# What does the arginine-rich face of UPF0102 protein DRP50_02885 ask of a nanobody?

The target is UPF0102 protein DRP50_02885, a bacterial protein, and the binder is a nanobody (VHH). The site is chemically mixed: a strongly basic strand and loop lie beside a helix that offers a small greasy patch, some polar groups and one acid. A binder has to satisfy charge and bury hydrophobic surface at once.

Everything said here about binding comes from computed structure predictions, not from measurements.

Target sequence: MERNTSSKGKKAEDIAVRYLKSKGYKILDRNYRRRFGEIDVIAVRKKILVFIEVKYRKDTKWGYPFEAVDSDKIRKMELTANAYISNHTLRVKGYRFDVISIIGDESITHMRDVYR

Starting nanobody: QVQLVESGGGLVQAGGSLRLSCAASGSTVSNLIVGWYRQAPGKQRELVAVIVRSSYTYYADSVEGRSTISSDNAKNTVYLQLSSLKPEDTAVYYCNAEPLGAPSGSDEDDYWGQGTQVTVSS

Backbone model:
């Protein structure tokens, strides 16, 4: 089944994209899917390729929906990222994974390099 | 139209080895993401290994350290070498191919082979 089919997930992703653009990121793709994984937003800034997961939270007071580190999930995300890299000619110095959390309509938390 | 034909399955004793083959036609394997999946009776199909453009490989925890995925571009074939086989490796093994250029967000851009049975006796 497809991820982010809810209107709130789509709205959060749009907010994240506007935020990224305002910070100088160039958006390369959205909702990049393979059988083994999905990446919500792919962007580049300062020759660093960034694969971004977007999360929506309703509450102003949130506990981290910290997933226990699942090494298989991380490896599948890297597989999906490498599938993207293999199909594109990119002049980049490296890549990383970020999380953007949207809280309500206004608060944005951008966590950089979260799986290193 | 990509077609995939698996071969190399069979009955093998625990501790043995098998090499599964996935012969592709309709596209070159260098333009594909080729994955091996398996499905044991009563279980969901699970990912085993993937090779991307003959360079990047992925292995599930269950086979890490005892499997090797590789390609032979001249034969347009992807191989999965399994060693130190265990009875829990018993399953139908399926080859899957996804075109590298498939549109983002497409749910049915992949191709499946017919499957090959692997049975590991204790």
């Amino acid at each position: 089944m497809e991820r982010n089919t809810s209107s709130k997930g789509k709205k959060a992703e749009d907010i994240a994209v506007r935020y990224l653009k305002s910070k100088g990121y160039k958006i390369l793709d959205r909702n990049y899917r393979r059988r083994f994984g999905e990446i919500d937003v792919i962007a580049v800034r300062k020759k660093i390729l960034v694969f971004i997961e977007v999360k929506y939270r309703k509450d102003t007071k949130w506990g981290y929906p910290f997933e226990a580190v699942d090494s298989d999930k991380i490896r599948k995300m890297e597989l999906t990222a490498n599938a993207y890299i293999s199909n594109h000619t990119l002049r980049v110095k490296g890549y990383r994974f970020d999380v953007i959390s949207i809280i309500g309509d206004e608060s944005i938390t951008h966590m950089r390099d979260v799986y290193r | 139209q990509v077609q995939l034909v698996e071969s190399g399955g069979g009955l093998v004793q625990a501790g043995g080895s098998l090499r599964l083959s996935c012969a592709a036609s309709g596209s070159t394997v260098s333009n594909l993401i080729v994955g091996w999946y398996r499905q044991a009776p009563g279980k969901q199909r699970e990912l085993v290994a993937v090779i991307v453009r003959s360079s990047y490989t992925y292995y599930a925890d269950s086979v890490e350290g005892r499997s090797t995925i590789s390609s032979d571009n001249a034969k347009n074939t992807v191989y999965l070498q399994l060693s130190s086989l265990k009875p829990e490796d018993t399953a139908v093994y399926y080859c899957n191919a996804e075109p590298l250029g498939a549109p983002s967000g497409s749910d049915e851009d992949d191709y499946w082979g017919q499957g090959t049975q692997v049975t590991v006796s204790s």

On the target, the basic stretch is R33, R34 and R35, followed by F36. The helix contributes D72, R75, K76, L79, N82, A83, S86 and N87. In the starting model, the binder's E98 and D110 paired with R34 and R35, its I33 and V50 lay against F36, and its Y58 covered the D72 end of the helix. Each mutant below was built on the current lead, which at first was the starting design.

## 1. E98T and P99Y

As long as E98T and P99Y were included, the binder was predicted to track the current lead closely, so the lead stayed as it was. Both positions are in CDR3. E98 had formed a salt bridge with the target's R34, while T98 hardly met it. Y99 kept the backbone hydrogen bond to R34 that P99 had made. I33 and V50 also lost some contact with R34 and F36. The contacts don't show what made up for these losses.

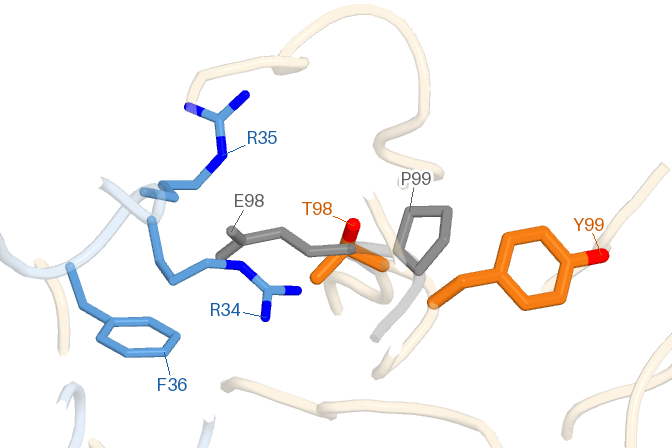
Close-up of E98T and P99Y near target residues R34, R35 and F36, with the old side chains in gray, the new ones in orange and the target's residues in blue. Only one of the repeated predictions is pictured each time, with dashes for its possible hydrogen bonds; the description keeps to bonds found in a majority of the models.

## 2. V52I

With V52I in place, the target was predicted to be engaged better than by the current lead, and I52 was carried forward. V52, in CDR2, had only grazed the target's L79, A83 and S86. I52 settled against L79, N82 and A83. The likely reason is size: one extra carbon let an aliphatic side chain cover more of the greasy part of the helix.

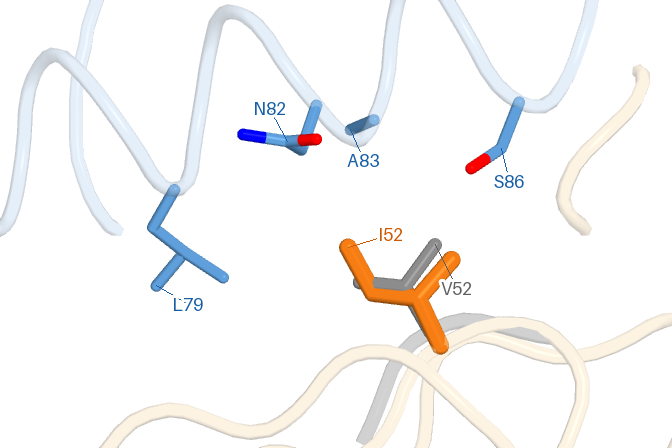
Close-up of V52I with target residues L79, N82, A83 and S86.

## 3. I33M

Carrying I33M, the binder was predicted to form a far weaker interaction than the current lead, so I33 stayed. This CDR1 residue had rested against the target's R34 and F36. M33 kept F36, swapped R34 for A83, and came with losses elsewhere: I52 left L79, Y58 lost its hydrogen bond to D72, and P99's backbone lost its bond to R34. G101's backbone gained one to N87. Perhaps the longer, floppier methionine fitted poorly where a compact isoleucine had sat.

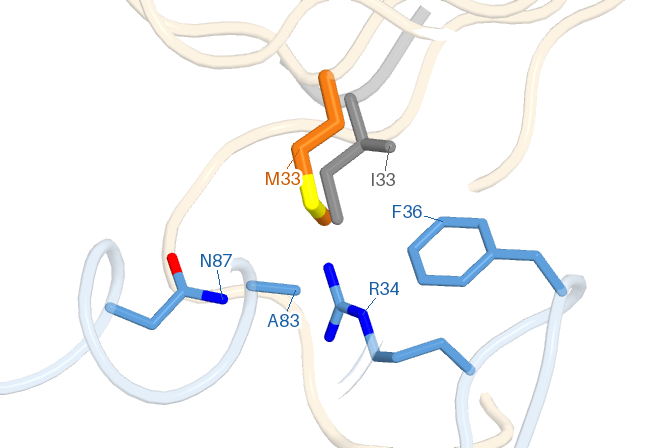
Close-up of I33M with target residues R34, F36, A83 and N87.

## 4. Y56F and Y58L

Entry for the Y56F and Y58L mutant: predicted to be a severely impaired binder, and not carried forward. Both tyrosines are in CDR2. Y56 had touched the target's L79 and N82, while Y58 had hydrogen-bonded to D72 and lain along R75, K76 and L79. The model could not place the mutant reliably, so there are no new contacts to compare. The pair removed two hydroxyls and one aromatic ring, which may be why, but the blame can't be divided here.

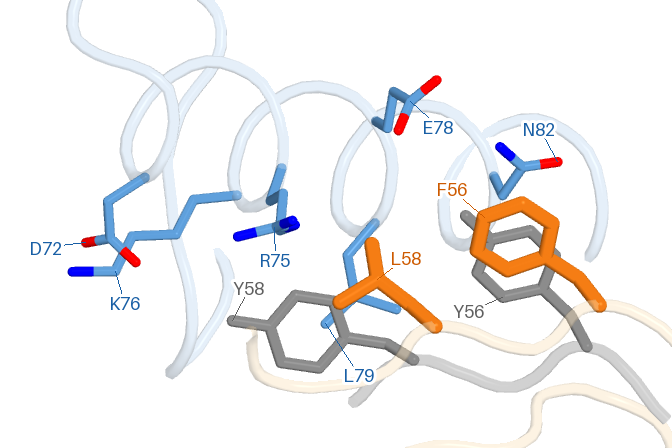
Close-up of Y56F and Y58L with target residues D72, R75, K76, E78, L79 and N82.

## 5. G101Y

As long as G101Y was included, the binder was predicted to fall far behind the current lead, and G101 was kept. G101, in CDR3, had sat at the edge of the target's N87. In the mutant's model the whole nanobody moved to a different pose, with Y101 against T109 and M111. A plausible reading is that the original arrangement had no room for a large side chain here.

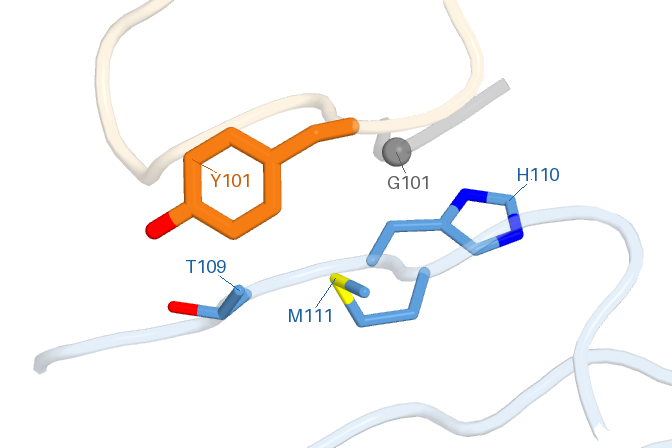
Close-up of G101Y with target residues T109, H110 and M111, the old binder laid onto the new pose.

## 6. N96Y and E98W

With N96Y and E98W in place, the target was predicted to be engaged far worse than by the current lead, which stayed unchanged. In CDR3, N96 had skimmed the target's R35, and E98 had paired with R34. Y96 now lay on F36, and W98 on R34, F36 and A83. Meanwhile the backbones of P99 and L100 lost their hydrogen bonds to R34. Losing E98's charge is a weak explanation by itself, because E98T lost the same salt bridge at no predicted cost. The bulk of two new aromatics disturbing the loop seems likelier.

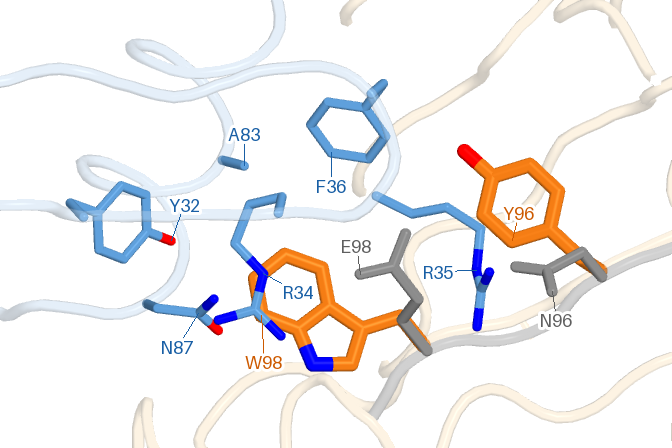
Close-up of N96Y and E98W with target residues Y32, R34, R35, F36, A83 and N87.

## 7. L100T and G101S

Carrying L100T and G101S, the binder was predicted to interact more weakly than the current lead, so neither mutation was kept. L100, in CDR3, had lain against the target's N87, and its backbone had bonded to both R34 and N87. T100 kept only the backbone bond to R34. S101 stayed at the margin of N87, as G101 had. The shorter, more polar threonine probably covered less surface, though this pair alone can't rule out a contribution from G101S.

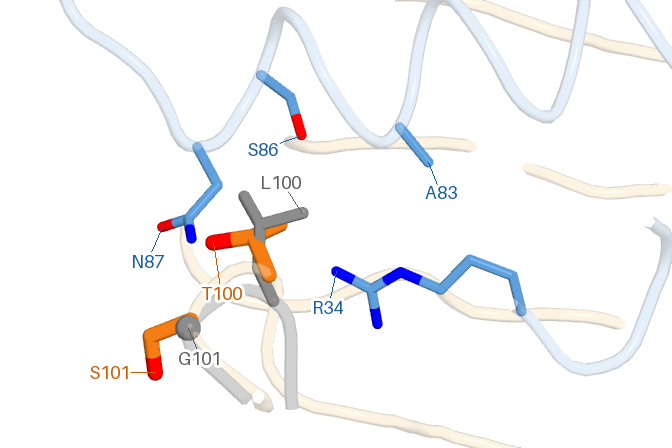
Close-up of L100T and G101S with target residues R34, A83, S86 and N87.

## 8. I52V and Y58L

Entry for the I52V and Y58L mutant: predicted to be a severely impaired binder, and the lead kept both of its residues. I52 had covered the target's L79, N82 and A83. Y58 had bonded to D72 and lain along R75, K76 and L79. Again the model gave no trustworthy placement. Since V52 was the starting residue and cost much less, the loss of Y58's ring and hydroxyl is the likelier cause.

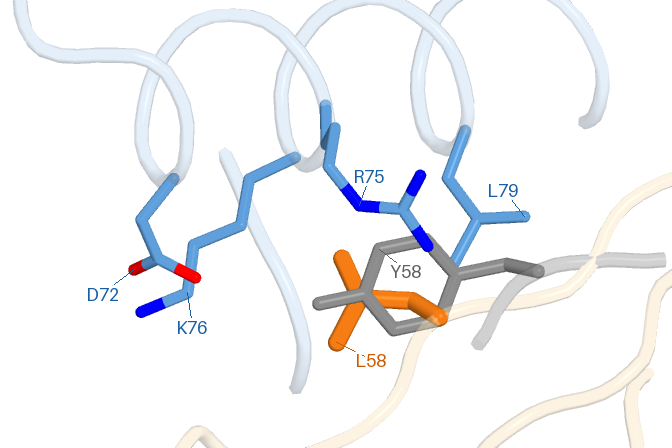
Close-up of Y58L with target residues D72, R75, K76 and L79.

## 9. S30N and G105F

As long as S30N and G105F were included, the binder was predicted to outbind the current lead, and both were carried forward. Position 30, in CDR1, had no steady target contact before or after. Position 105, in CDR3, went from none to a phenylalanine lying across the target's R33, R34 and R35. S104 lost its contacts with N31 and Y32 in the process. Aromatic rings pair well with arginine side chains, so G105F is the likelier source of the gain, though the two weren't separated.

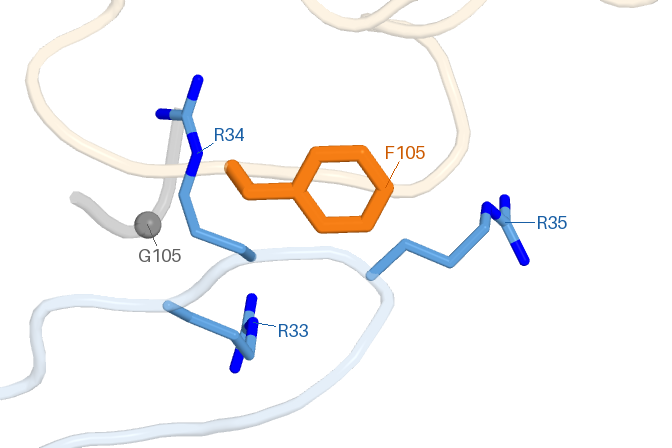
Close-up of G105F with target residues R33, R34 and R35, the old binder laid onto the new pose.

## 10. G101S

With G101S in place, the target was predicted to be engaged about as well as by the current lead, so G101 stayed. Serine, like glycine, only brushed the target's N87. Such a small addition probably changed little. This also makes L100T the more likely culprit in the earlier L100T and G101S pair.

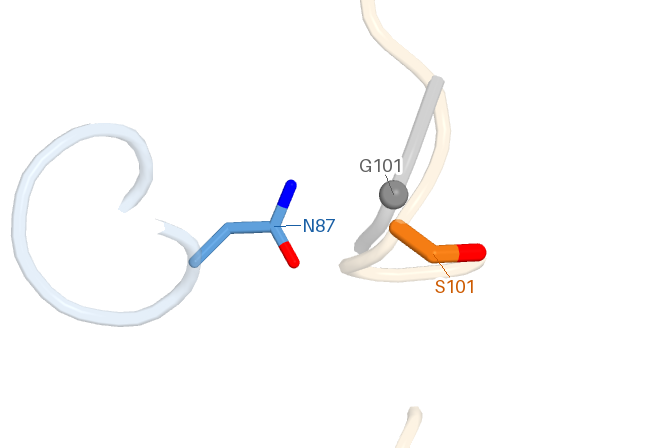
Close-up of G101S with target residue N87.

## 11. I33L and L100V

Carrying I33L and L100V, the binder was predicted to interact more weakly than the current lead, which remained in place. I33 had touched the target's R34 and F36, but L33 kept only F36. L100 had covered S86 and N87, with a backbone bond to N87, while V100 kept only the contact with N87's side. E98 and P99 lost contacts with the arginine stretch, while P103 and S104 gained hydrogen bonds there. Valine's shorter reach may have mattered, but the two mutations can't be separated.

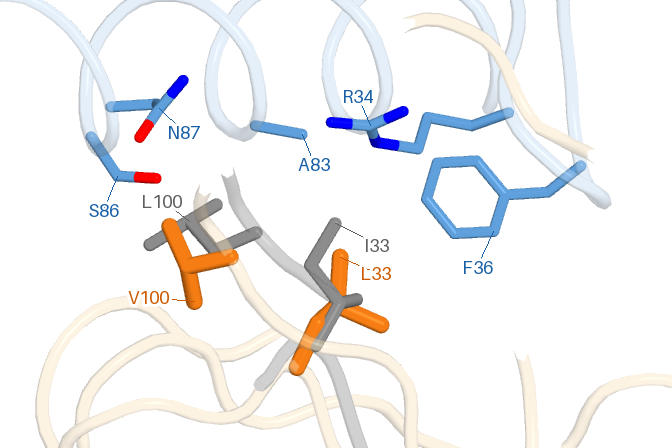
Close-up of I33L and L100V with target residues R34, F36, A83, S86 and N87.

## 12. I52E and Y59I

Entry for the I52E and Y59I mutant: predicted to be a severely impaired binder, and not adopted. I52 had rested on the target's A83, and Y59's backbone had hydrogen-bonded to R75. The mutant was modelled in a different pose, with E52 near I48 and uncomfortably close to D113, another negative charge. I59 had no steady contact. A charged side chain is a poor match for the greasy helix patch, which may be why the original pose was lost.

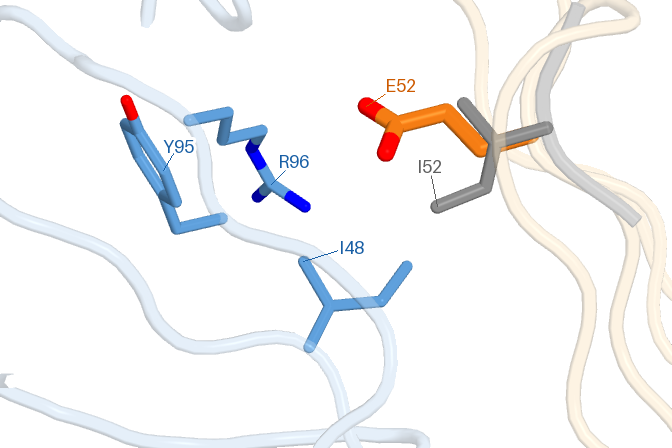
Close-up of I52E with target residues I48, Y95 and R96, the old binder laid onto the new pose.

## 13. I33H and Y58N

As long as I33H and Y58N were included, the binder was predicted to fall far behind the current lead, so both original residues stayed. I33 had covered the target's R34 and F36, and Y58 had covered R75, K76 and L79. The model found no dependable placement for the mutant. Both changes traded hydrophobic surface for polarity, a reasonable suspect, but their shares are unknown.

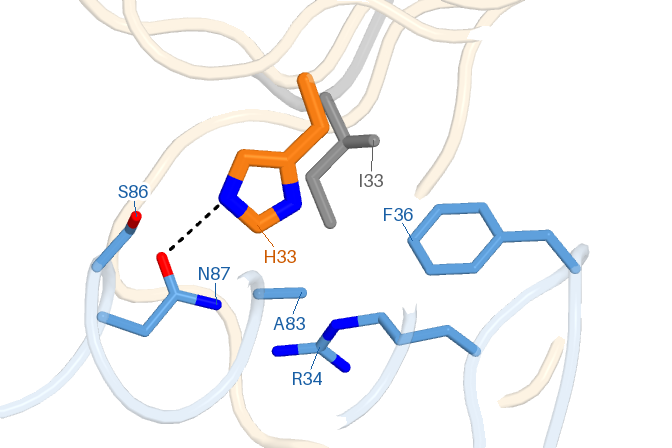
Close-up of I33H with target residues R34, F36, A83, S86 and N87.

## 14. R53K and S104T

With R53K and S104T in place, the target was predicted to be engaged better than by the current lead, and both were carried forward. K53, in CDR2, kept R53's side-chain hydrogen bond to the backbone of the target's S86. T104, in CDR3, lightly touched N31, R33 and R34, where S104 had no steady contact. E98 gained contact with R34, but D107 lost a salt bridge with R35. These mixed changes don't clearly explain the improvement, or which mutation earned it.

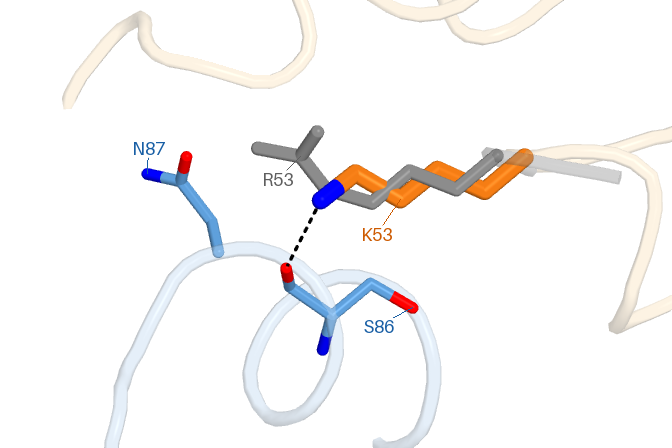
Close-up of R53K with target residues S86 and N87.

## 15. Y58L and T104V

Carrying Y58L and T104V, the binder was predicted to form a far weaker interaction than the current lead, so Y58 and T104 stayed. Y58 had bonded to the target's D72 and covered D72, R75, K76 and L79. L58 kept only R75 and L79. V104 grazed R33 alone. Leucine has neither the hydroxyl nor the ring, which probably hurt at this polar, charged end of the helix, although T104V may have added to the loss.

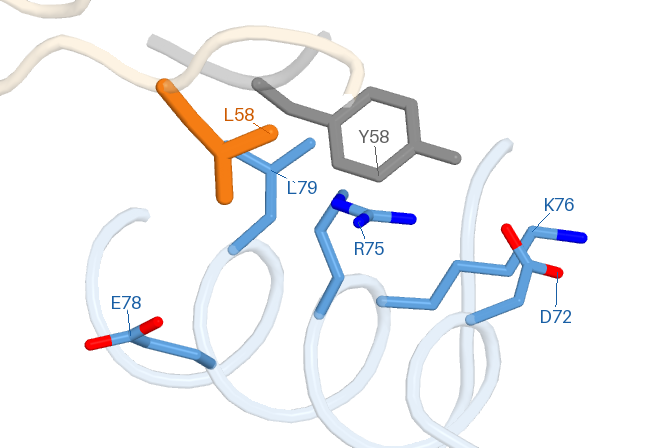
Close-up of Y58L with target residues D72, R75, K76, E78 and L79.

## 16. I33T and V50I

Entry for the I33T and V50I mutant: predicted to be a severely impaired binder, and the lead was unchanged. T33 kept the target's F36 but lost R34. I50, in CDR2, held the same F36 and L79 contacts as V50. P99's backbone lost its bond to R34, and L100 moved off A83. Suspicion falls on I33T, since threonine is smaller and more polar, but V50I was never tested alone.

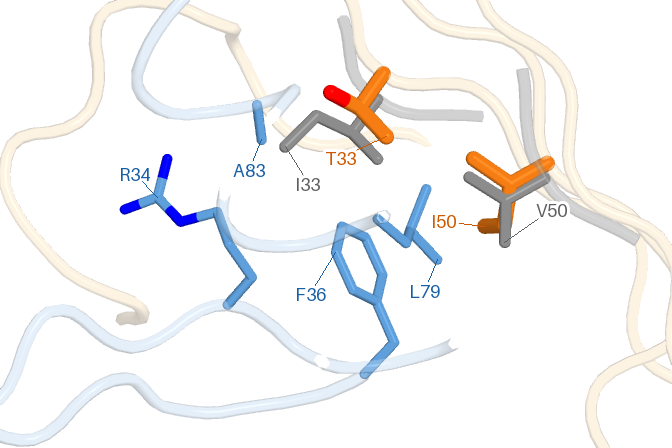
Close-up of I33T and V50I with target residues R34, F36, L79 and A83.

## 17. I33L and L100V, on the newer lead

As long as I33L and L100V were included, the binder was again predicted to underperform the current lead, and neither was adopted. L33 lost the target's R34 and kept F36. V100 lost A83 and the backbone bond to N87, keeping S86 and N87 as neighbors. E64 gained a salt bridge with R75, yet the balance was still unfavorable. As before, valine's smaller size is a plausible part of the reason.

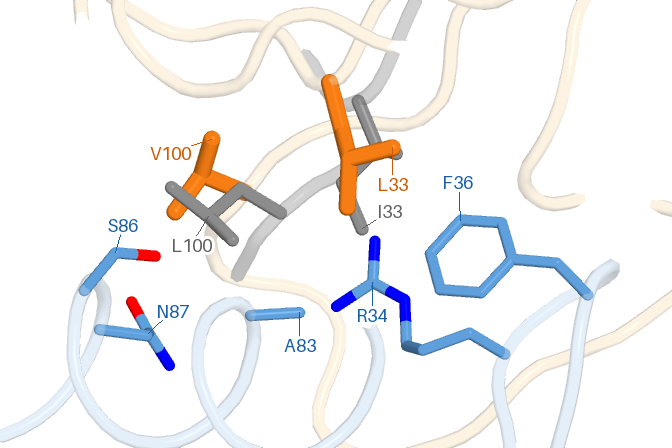
Close-up of I33L and L100V with target residues R34, F36, A83, S86 and N87.

## The final design

The best design was the lead from mutant 14, which carried S30N, V52I, R53K, S104T and G105F. It was predicted to bind far better than the starting nanobody.

Final nanobody: QVQLVESGGGLVQAGGSLRLSCAASGSTVNNLIVGWYRQAPGKQRELVAVIIKSSYTYYADSVEGRSTISSDNAKNTVYLQLSSLKPEDTAVYYCNAEPLGAPTFSDEDDYWGQGTQVTVSS

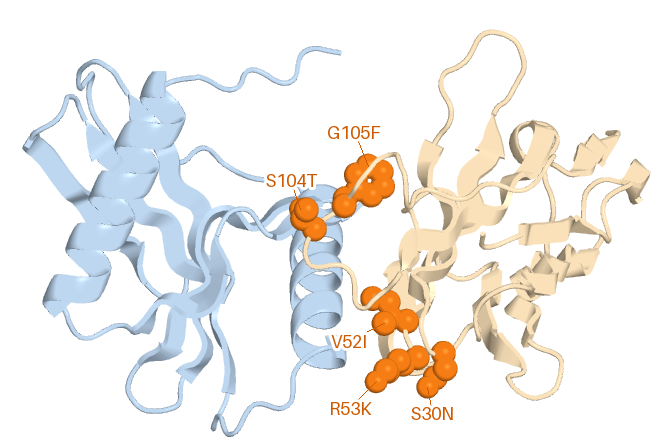
The whole final complex, with the target in pale blue, the binder in pale orange and the side chains that differ from the start shown as orange spheres.

## What this target wants from a binder

The predictions favor a compact, branched aliphatic at 33, set against the target's R34 and F36. I33M failed badly alone, and leucine, threonine and histidine all lost ground in pairs. At 52, isoleucine beat valine on the helix patch around L79 and A83, while glutamate, tested alongside Y59I, went with a lost pose.

Y58 looks like the anchor at the D72 end of the helix. It wants a side chain with both a ring and a hydroxyl: every mutant with leucine or asparagine there fell far behind, though always with a partner mutation. L100 appears to need its full hydrophobic length near A83, S86 and N87, since threonine and valine were both worse in pairs. Position 101 should stay small: serine was tolerated, tyrosine was not.

Against the arginines, an aromatic at 105 is favored, with some doubt because S30N came along. The acids E98, D110 and D61 pair with R34, R35 and R75 in the final model. However, D110 and D61 were never varied, and E98T with P99Y cost nothing, so E98 looks useful rather than essential. K53 and T104 came as a winning pair and are best kept together until tested apart. The main things to avoid are bulk at 101, charge at 52, and any trade of Y58 for a side chain without its ring and hydroxyl.